Our target was the YbaB/EbfC family nucleoid-associated protein from Kibdelosporangium philippinense.

Target sequence: MVVYLSGQLIEVIDVSSLEEQLQQAFDEFERRRGVAVDIHRQLAEIEVTVTAPRNVVSVTVGQHGQVRSVQFPTTAYRRLTPSELAATVMDTIAKAQAESRDKMAELMAPMTPPGFDLKAMMDGTANLDALLPKDFDGSGFFERPTA

Starting minibinder: SNDDEELKKLKKKLKELDKKAKNAQGMSPDDLFKLFLEINETIYEIIKSLKKKNRKRMRKIKKELEEILKDPDVDESIKEIARKKIEIIEKLLQ

Modelled complex:
């Protein structure tokens, strides 16, 4: 092959291939970085309202699941015992908090690296080892083979 | 060089972030967001540093090829190959 006759020809192919790979990676991370710019602001705007069946109670929570309001939109709450009303309020809060977490996961999905699943992390089933970029430590580009 | 030292710092930081990510179960939503933002920023800086280093290497090779073009003892068929490779490098450096 003509390349055996000139070390510079082999070196040009090597640096050209690496530049193209680095450009592709750069473009992908630049896109991901650009999407992340507004995500923090959008997360702060998360507000979830859940209303129990028959309009007994309505609960609003924020980004961290913090309860912002509890409202009784009608007089329907008067038909419940105190125990029943307390249970309904607690169930409604739990549902609102779950929806808030779901919205957070959806909002963060575009910035999430390949192989990561935010919902799986919250459920304790995520594998974060895929976040490490092994190809980007430069070992094949900057290191010589050893014996 | 300053480029090699910066890359070393970035790789060390990424290793520390990986350690945090392996312990991410139970993180608050705010802390999880900050962690993933920091991971993405660190990877972005590593890629940028590697790209800068490779572009310096491409400029050096281009200079070596240009010296081949000036050497009257080099065969014209080799000079023609060198010109085509210089053109490839110039396109990538745009």
């Amino acid at each position: 092959m003509v390349v055996y006759l000139s070390g510079q020809l082999i070196e040009v192919i090597d640096v050209s291939s690496l530049e193209e790979q680095l450009q592709q990676a750069f473009d992908e991370f630049e896109r991901r970085r650009g999407v992340a710019v507004d995500i923090h602001r959008q997360l702060a705007e998360i507000e979830v309202t859940v209303t129990a069946p028959r309009n007994v109670v309505s609960v609003t929570v924020g980004q961290h699941g913090q309860v912002r309001s509890v409202q009784f939109p009608t007089t329907a709450y008067r038909r419940l015992t105190p125990s029943e009303l307390a249970a309904t309020v607690m169930d409604t809060i739990a549902k609102a908090q779950a929806e808030s977490r779901d919205k957070m996961a959806e909002l963060m999905a575009p910035m999430t690296p390949p192989g990561f699943d935010l919902k799986a992390m919250m459920d304790g089933t995520a594998n974060l080892d895929a976040l490490l970029p092994k190809d980007f430590d430069g070992s094949g580009f900057f290191e010589r083979p050893t014996a | 060089s300053n480029d090699d030292e910066e890359l070393k710092k970035l790789k060390k930081k990424l290793k520390e972030l990986d350690k945090k990510a392996k312990n991410a179960q139970g993180m608050s939503p705010d802390d999880l967001f900050k962690l993933f933002l920091e991971i993405n920023e660190t990877i972005y800086e590593i890629i940028k540093s590697l790209k800068k280093k490779n572009r310096k290497r491409m400029r050096k090779i281009k200079k070596e090829l240009e010296e081949i073009l000036k050497d009257p003892d080099v065969d014209e068929s080799i000079k023609e190959i060198a010109r085509k490779k210089i053109e490839i490098i110039e396109k990538l450096l745009q």

Every structure and binding outcome here was predicted by computer, not measured.

The p.Ile47Gln + p.Glu64Ile variant was predicted to bind far worse. In the binder's second helix, Ile47 had rested against the target's Ala25, Phe26 and Phe29, while Glu64 sat near the like-charged target Glu11. The variant had no reliable pose, so I can only suspect that a polar amide suited that greasy patch poorly.

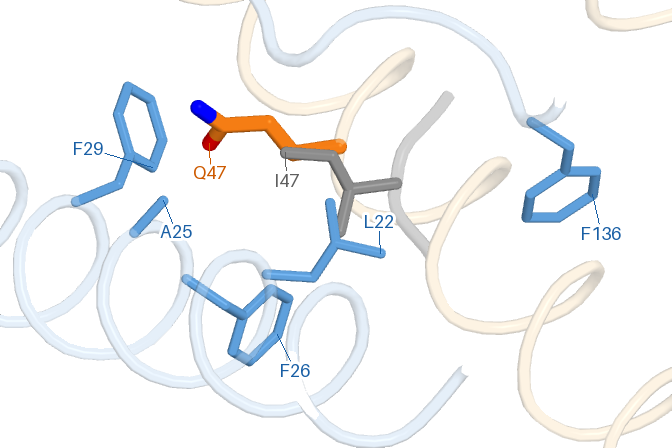
Here is p.Ile47Gln by target Ala25, Phe26 and Phe29, with the old side chain gray, the new one orange and target residues blue. In every panel, a dashed line is a polar contact in that particular model; the text goes by what most predictions agree on, which may be fewer bonds.

Next, p.Leu37Met + p.Arg57Trp, both in helix two, seemed to hurt predicted binding. Methionine kept leucine's contact with target Met111. Tryptophan still lay against target Val15 but could not replace arginine's salt bridge to target Glu11, a possible cost.

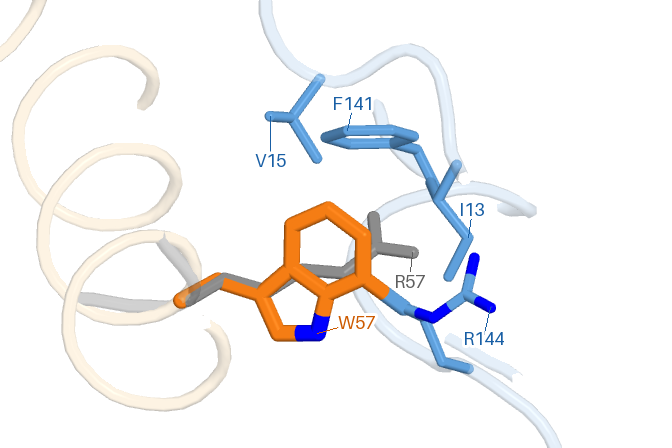
This is p.Arg57Trp near target Ile13, Val15 and Phe141, with the old binder laid onto the new pose.

Once p.Leu37Val + p.Lys85Arg was in, predicted affinity was higher. The shorter valine only grazed target Met111. In helix three, Lys85 had leaned on target Leu9 and Val12; arginine kept Leu9 and hydrogen-bonded to the target's Gln8 and Leu5 backbone. Its extra donors may have helped, though neither edit was tested alone. Both entered the parent sequence, the best design so far.

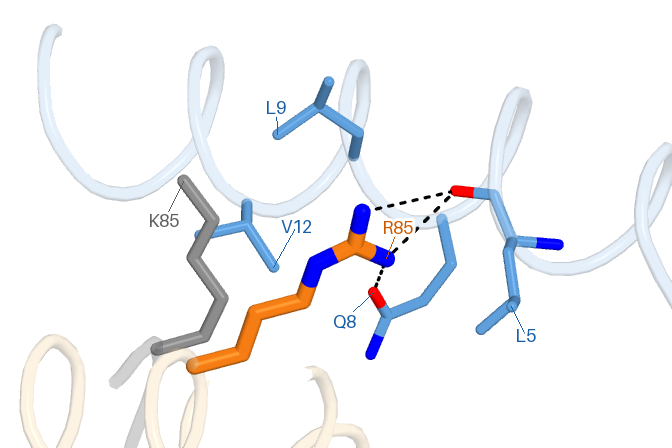
We see p.Lys85Arg beside target Leu5, Gln8, Leu9 and Val12.

With p.Ala24Gly + p.Val37Ser, binding was expected to be comparable. Glycine in the binder's loop lost a faint touch on target Met121, and serine brushed target Met111 as valine had. Apparently little was at stake, and the parent sequence stayed.

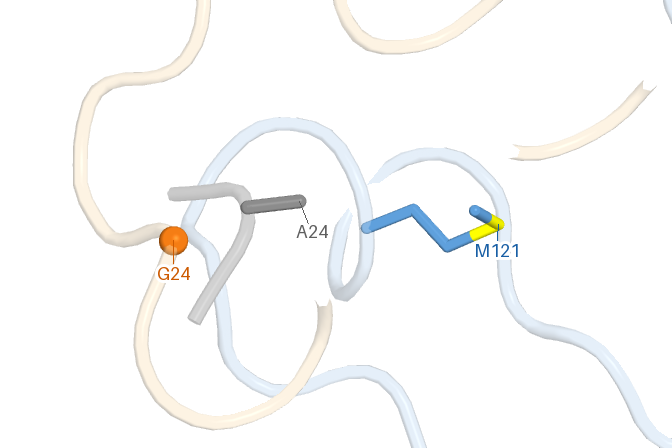
This is p.Ala24Gly near target Met121.

Introducing p.Ala21Gly + p.Glu41Ala + p.Leu50Tyr left predicted binding intact. Binder position 21, in helix one, was marginal before and after. In helix two, Ala41 gave up a salt bridge to target Arg33, while Tyr50 kept target Leu22 and traded Phe142 for Phe141, hydrogen-bonding to its backbone. Loss and gain may have cancelled, and nothing was kept.

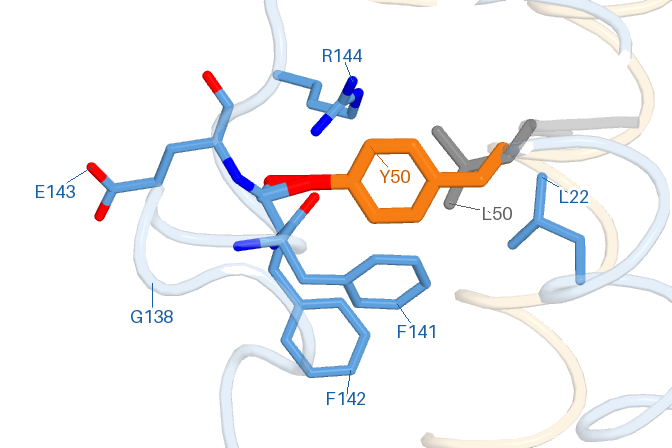
Here p.Leu50Tyr sits among target Leu22, Phe141 and Phe142.

I'd call p.Asp18Leu + p.Phe36Tyr + p.Leu50Lys neutral for predicted binding. In helix one, Asp18 had scarcely reached target Leu132, whereas leucine packed against it, Phe116 and Phe136. Tyr36, in helix two, exchanged target Met111 for Leu118 and Met121, and Lys50 kept leucine's partners. The added packing brought no evident gain, so the parent sequence stood.

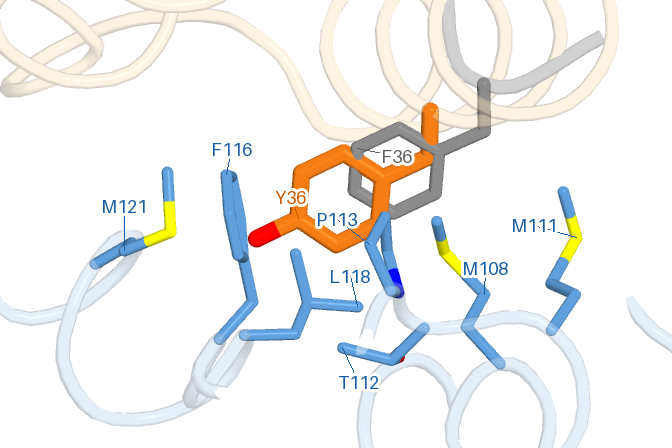
We see p.Phe36Tyr among target Met108, Pro113, Phe116, Leu118 and Met121.

The p.Lys53Arg + p.Leu65Val variant bound about as well in the model and was not retained. Both sites were in helix two. Arg53 lost a glancing contact with target Phe142, and Val65 merely skimmed target Gln8, where leucine had packed. Both looked peripheral.

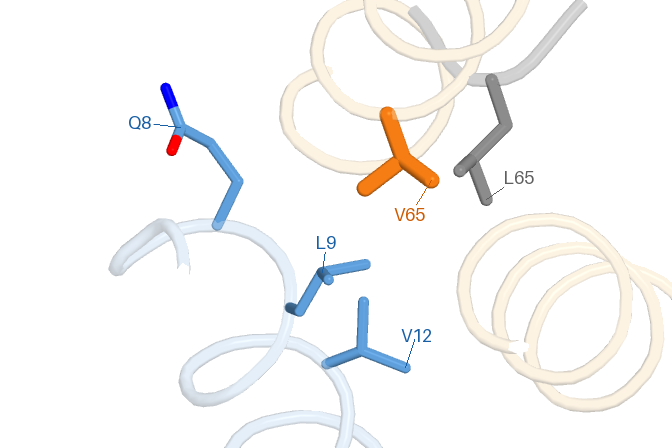
This is p.Leu65Val facing target Gln8, Leu9 and Val12.

Then p.Gly26Ser + p.Phe33Asp appeared to weaken predicted binding. The binder's loop position 26 made no stable contact either way. Phe33, early in helix two, had nestled against target His40, Leu43 and Met108; aspartate offered only a hydrogen bond to His40. Putting a charge in place of that ring was the likelier cause.

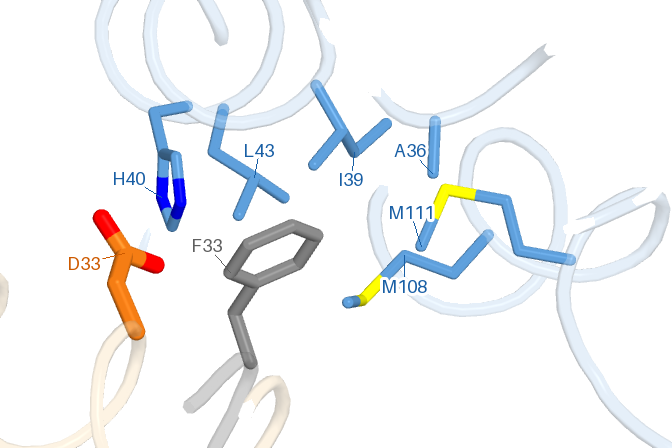
Here is p.Phe33Asp against target His40, Leu43 and Met108.

With p.Ser28Gln + p.Asn40Ile in the sequence, computed affinity was essentially unchanged. Loop residue Gln28 just reached target His64. In helix two, Ile40 replaced asparagine's faint contacts with packing on target Phe29 and Pro113, seemingly to no advantage. We kept the parent sequence.

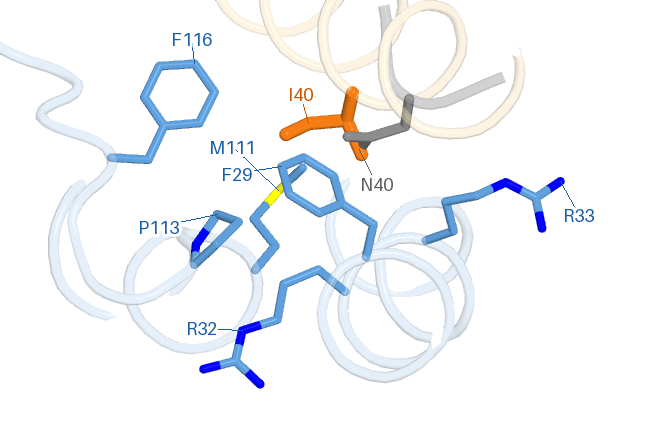
We see p.Asn40Ile near target Phe29, Arg32 and Pro113.

When p.Phe33Ile + p.Arg57Ala + p.Ile61Leu was made, predicted binding was poorer. Ile33 stayed hydrophobic but swapped target His40 for Met104. Ala57 lost a salt bridge, this time to target Asp14, and Leu61, also in helix two, left target Glu11 and Val15 for Val2. The pose shifted too, making blame hard to assign.

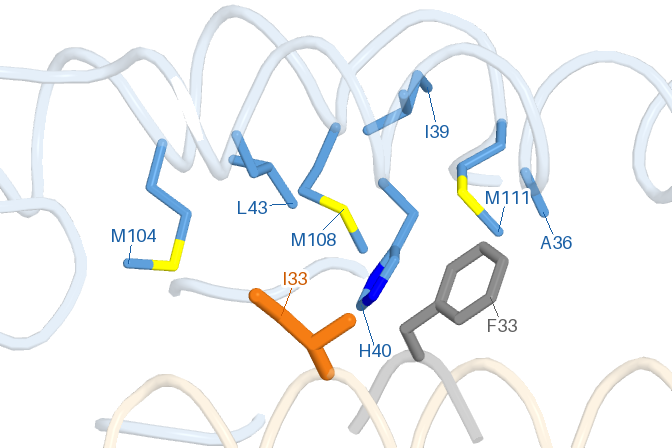
This is p.Phe33Ile among target His40, Leu43, Met104 and Met108.

Introducing p.Lys51Phe + p.Leu92Gln lowered predicted binding. Lys51, in helix two, had formed a salt bridge with target Glu19 and a hydrogen bond with Gln23, while lying along Leu22 and Phe26. Phenylalanine could only pack. Since Gln92 in helix three kept leucine's contacts with target Ser16 and Glu19, I suspect the lost polar bonds.

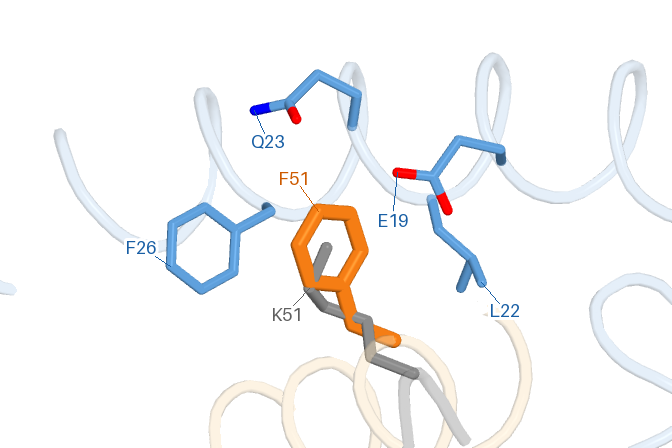
Here p.Lys51Phe faces target Glu19, Leu22, Gln23 and Phe26.

I'd call p.Asp18Tyr + p.Phe36Leu + p.Ile43Gly a winner for predicted binding. Tyr18 spread over target Phe116, Leu131, Leu132 and Pro133, where aspartate had hardly made contact. The smaller Leu36 held target Met108 and Phe116 and added Leu118, while Gly43, like isoleucine before it, touched only lightly. Perhaps trimming helix two let this hydrophobic stretch of target settle against the new ring. All three joined the parent sequence.

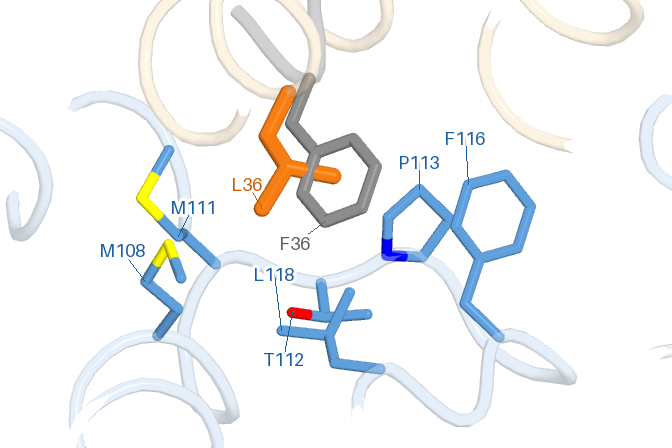
We see p.Phe36Leu beside target Met108, Phe116 and Leu118.

The p.Lys19His + p.Arg57Trp variant was modelled to bind about as well, and was set aside. Position 19 in helix one still only brushed target Leu132, and Trp57 kept target Val15. Arg57 had no salt bridge to lose in this parent sequence, which might explain why tryptophan was now tolerated.

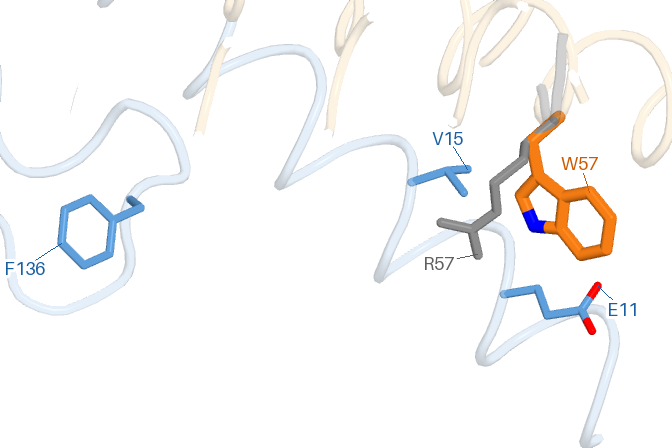
This is p.Arg57Trp near target Glu11, Val15 and Phe136.

Next, p.Phe33Met + p.Glu41Lys + p.Ile46Phe seemed to harm predicted binding. Met33 kept most of the ring's partners, and binder position 46 made no lasting contact either way. Lys41 lost the salt bridge to target Arg33 and put a positive charge in its place. Alanine there had been tolerated, so the charge reversal, or the missing ring at 33, may have mattered.

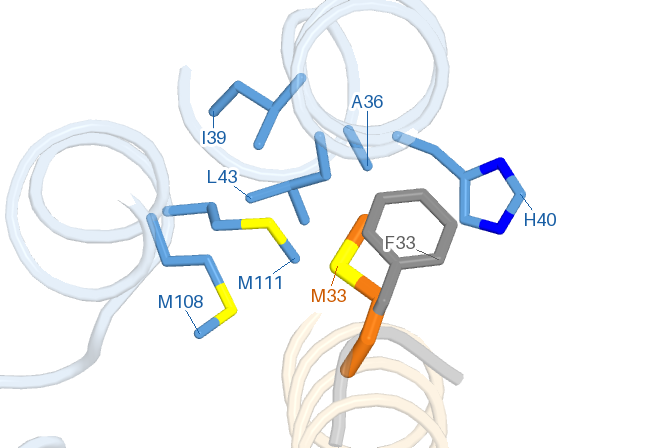
Here is p.Phe33Met among target Ile39, His40, Leu43 and Met111.

Once p.Leu50Lys + p.Ile88Glu was in, expected affinity rose. Lys50 lost target Phe136 but kept Leu22 and hydrogen-bonded to the backbone of target Asp137, as suits a greasy stem with a polar tip. Position 88 in helix three remained marginal. Lys50 had appeared earlier in a neutral trial, so any benefit probably depended on context. Both edits entered the parent sequence.

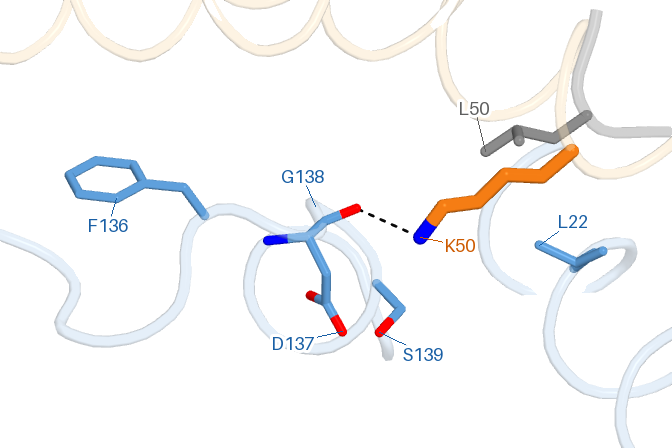
We see p.Leu50Lys by target Leu22, Phe136 and Asp137.

With p.Lys15Met + p.Tyr18Gln + p.Lys50Asp, binding was expected to be poorer. In helix one, Met15 lost lysine's contact with target Phe136, and Gln18 took up that residue while abandoning Phe116, Pro133 and Phe141. Asp50 kept target Leu22 but could not donate a hydrogen bond to the Asp137 backbone. Any of these losses could have contributed.

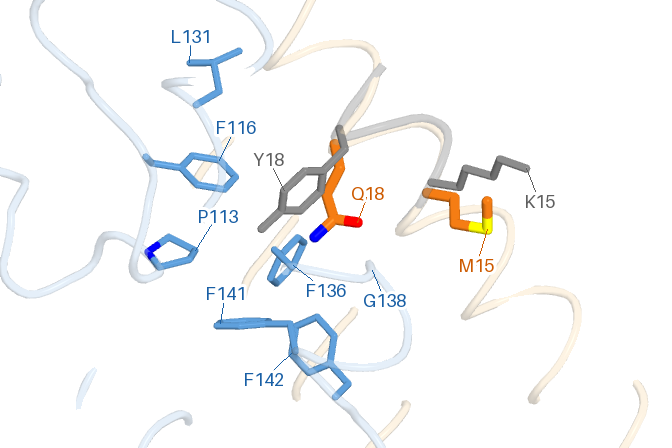
These are p.Tyr18Gln and p.Lys15Met near target Phe116, Phe136 and Phe141.

Introducing p.Lys11His + p.Asn40Ser + p.Ile81Glu reduced computed binding. His11, in helix one, added a hydrogen bond to the target's Asp137 backbone. But Asn40 had by now bonded to target Arg32 and the Met111 backbone, and the shorter serine did neither. Glu81, in helix three, also set a charge against target Leu5 and Leu9, where isoleucine had packed on Leu9. Either change seemed a plausible cost.

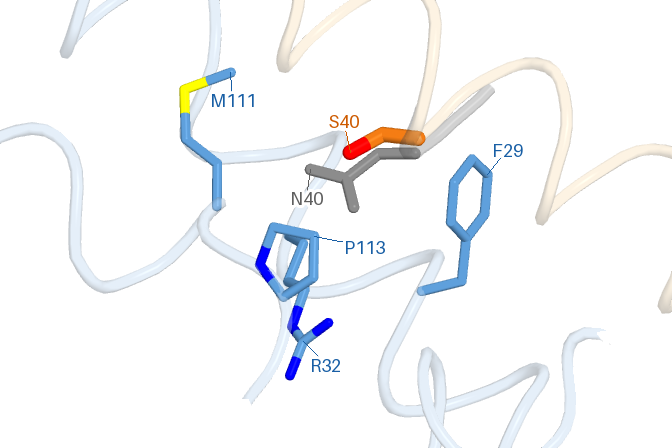
Here p.Asn40Ser sits near target Phe29, Arg32 and Met111.

I'd call p.Ile47Tyr + p.Glu64Tyr neutral for predicted binding. Tyr47 kept isoleucine's hydrophobic partners and hydrogen-bonded to the backbone of target Ser139. Tyr64 reached target Val2, Val3 and the Tyr4 backbone, where glutamate had only grazed Gln8. Binder Asn40 and Tyr44 lost hydrogen bonds, perhaps offsetting this, and neither edit was kept.

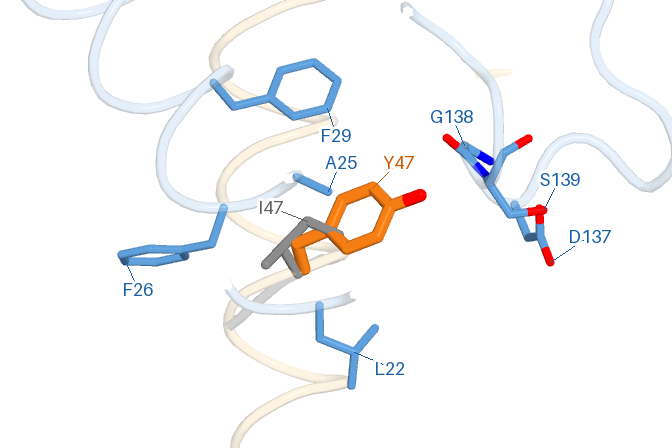
This is p.Ile47Tyr among target Leu22, Phe26, Phe29 and Ser139.

The best design overall carried p.Asp18Tyr + p.Phe36Leu + p.Leu37Val + p.Ile43Gly + p.Leu50Lys + p.Lys85Arg + p.Ile88Glu. It was predicted to bind far better than the starting one, with a confidently modelled interface.

Final sequence: SNDDEELKKLKKKLKELYKKAKNAQGMSPDDLFKLLVEINETGYEIIKSKKKKNRKRMRKIKKELEEILKDPDVDESIKEIARKRIEEIEKLLQ

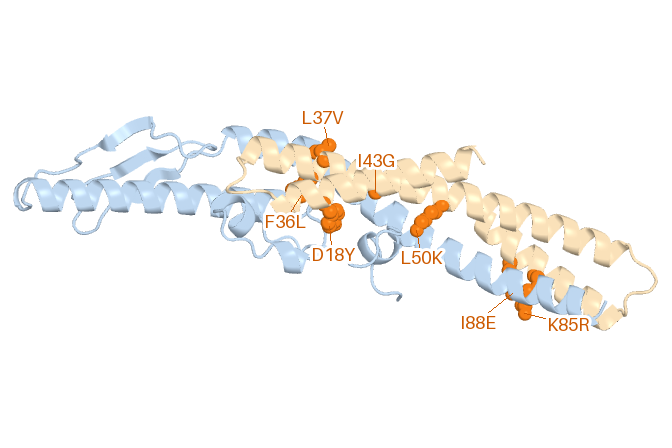
The whole final complex shows the target pale blue, the binder pale orange and side chains differing from the start as orange spheres.

So what did this target want? Bearing in mind that edits always came in groups, the predictions favored a hydrophobic spine along binder helix two: Phe33 against target His40, Leu43 and Met108, Leu36 against Phe116 and Leu118, and a large, mostly nonpolar residue at 47 against Phe26 and Phe29. Helix one did best with an aromatic at 18, covering target Phe116 and Pro133.

Around that spine, they favored polar side chains with partners in reach: binder Asn40 for target Arg32, Lys50 for the target's Asp137 backbone and Lys51 for target Glu19. Binder Tyr44 and Asn54 both packed and hydrogen-bonded, but were never varied. Arg85 lay against target Leu9 and Val12, although its early hydrogen bonds did not persist.

The predictions argued against replacing binder Phe33, putting glutamine at 18 or 47, a positive charge at 41 or a negative one at 50 or 81, and removing Lys51's charge. Extra contacts alone often brought no predicted gain.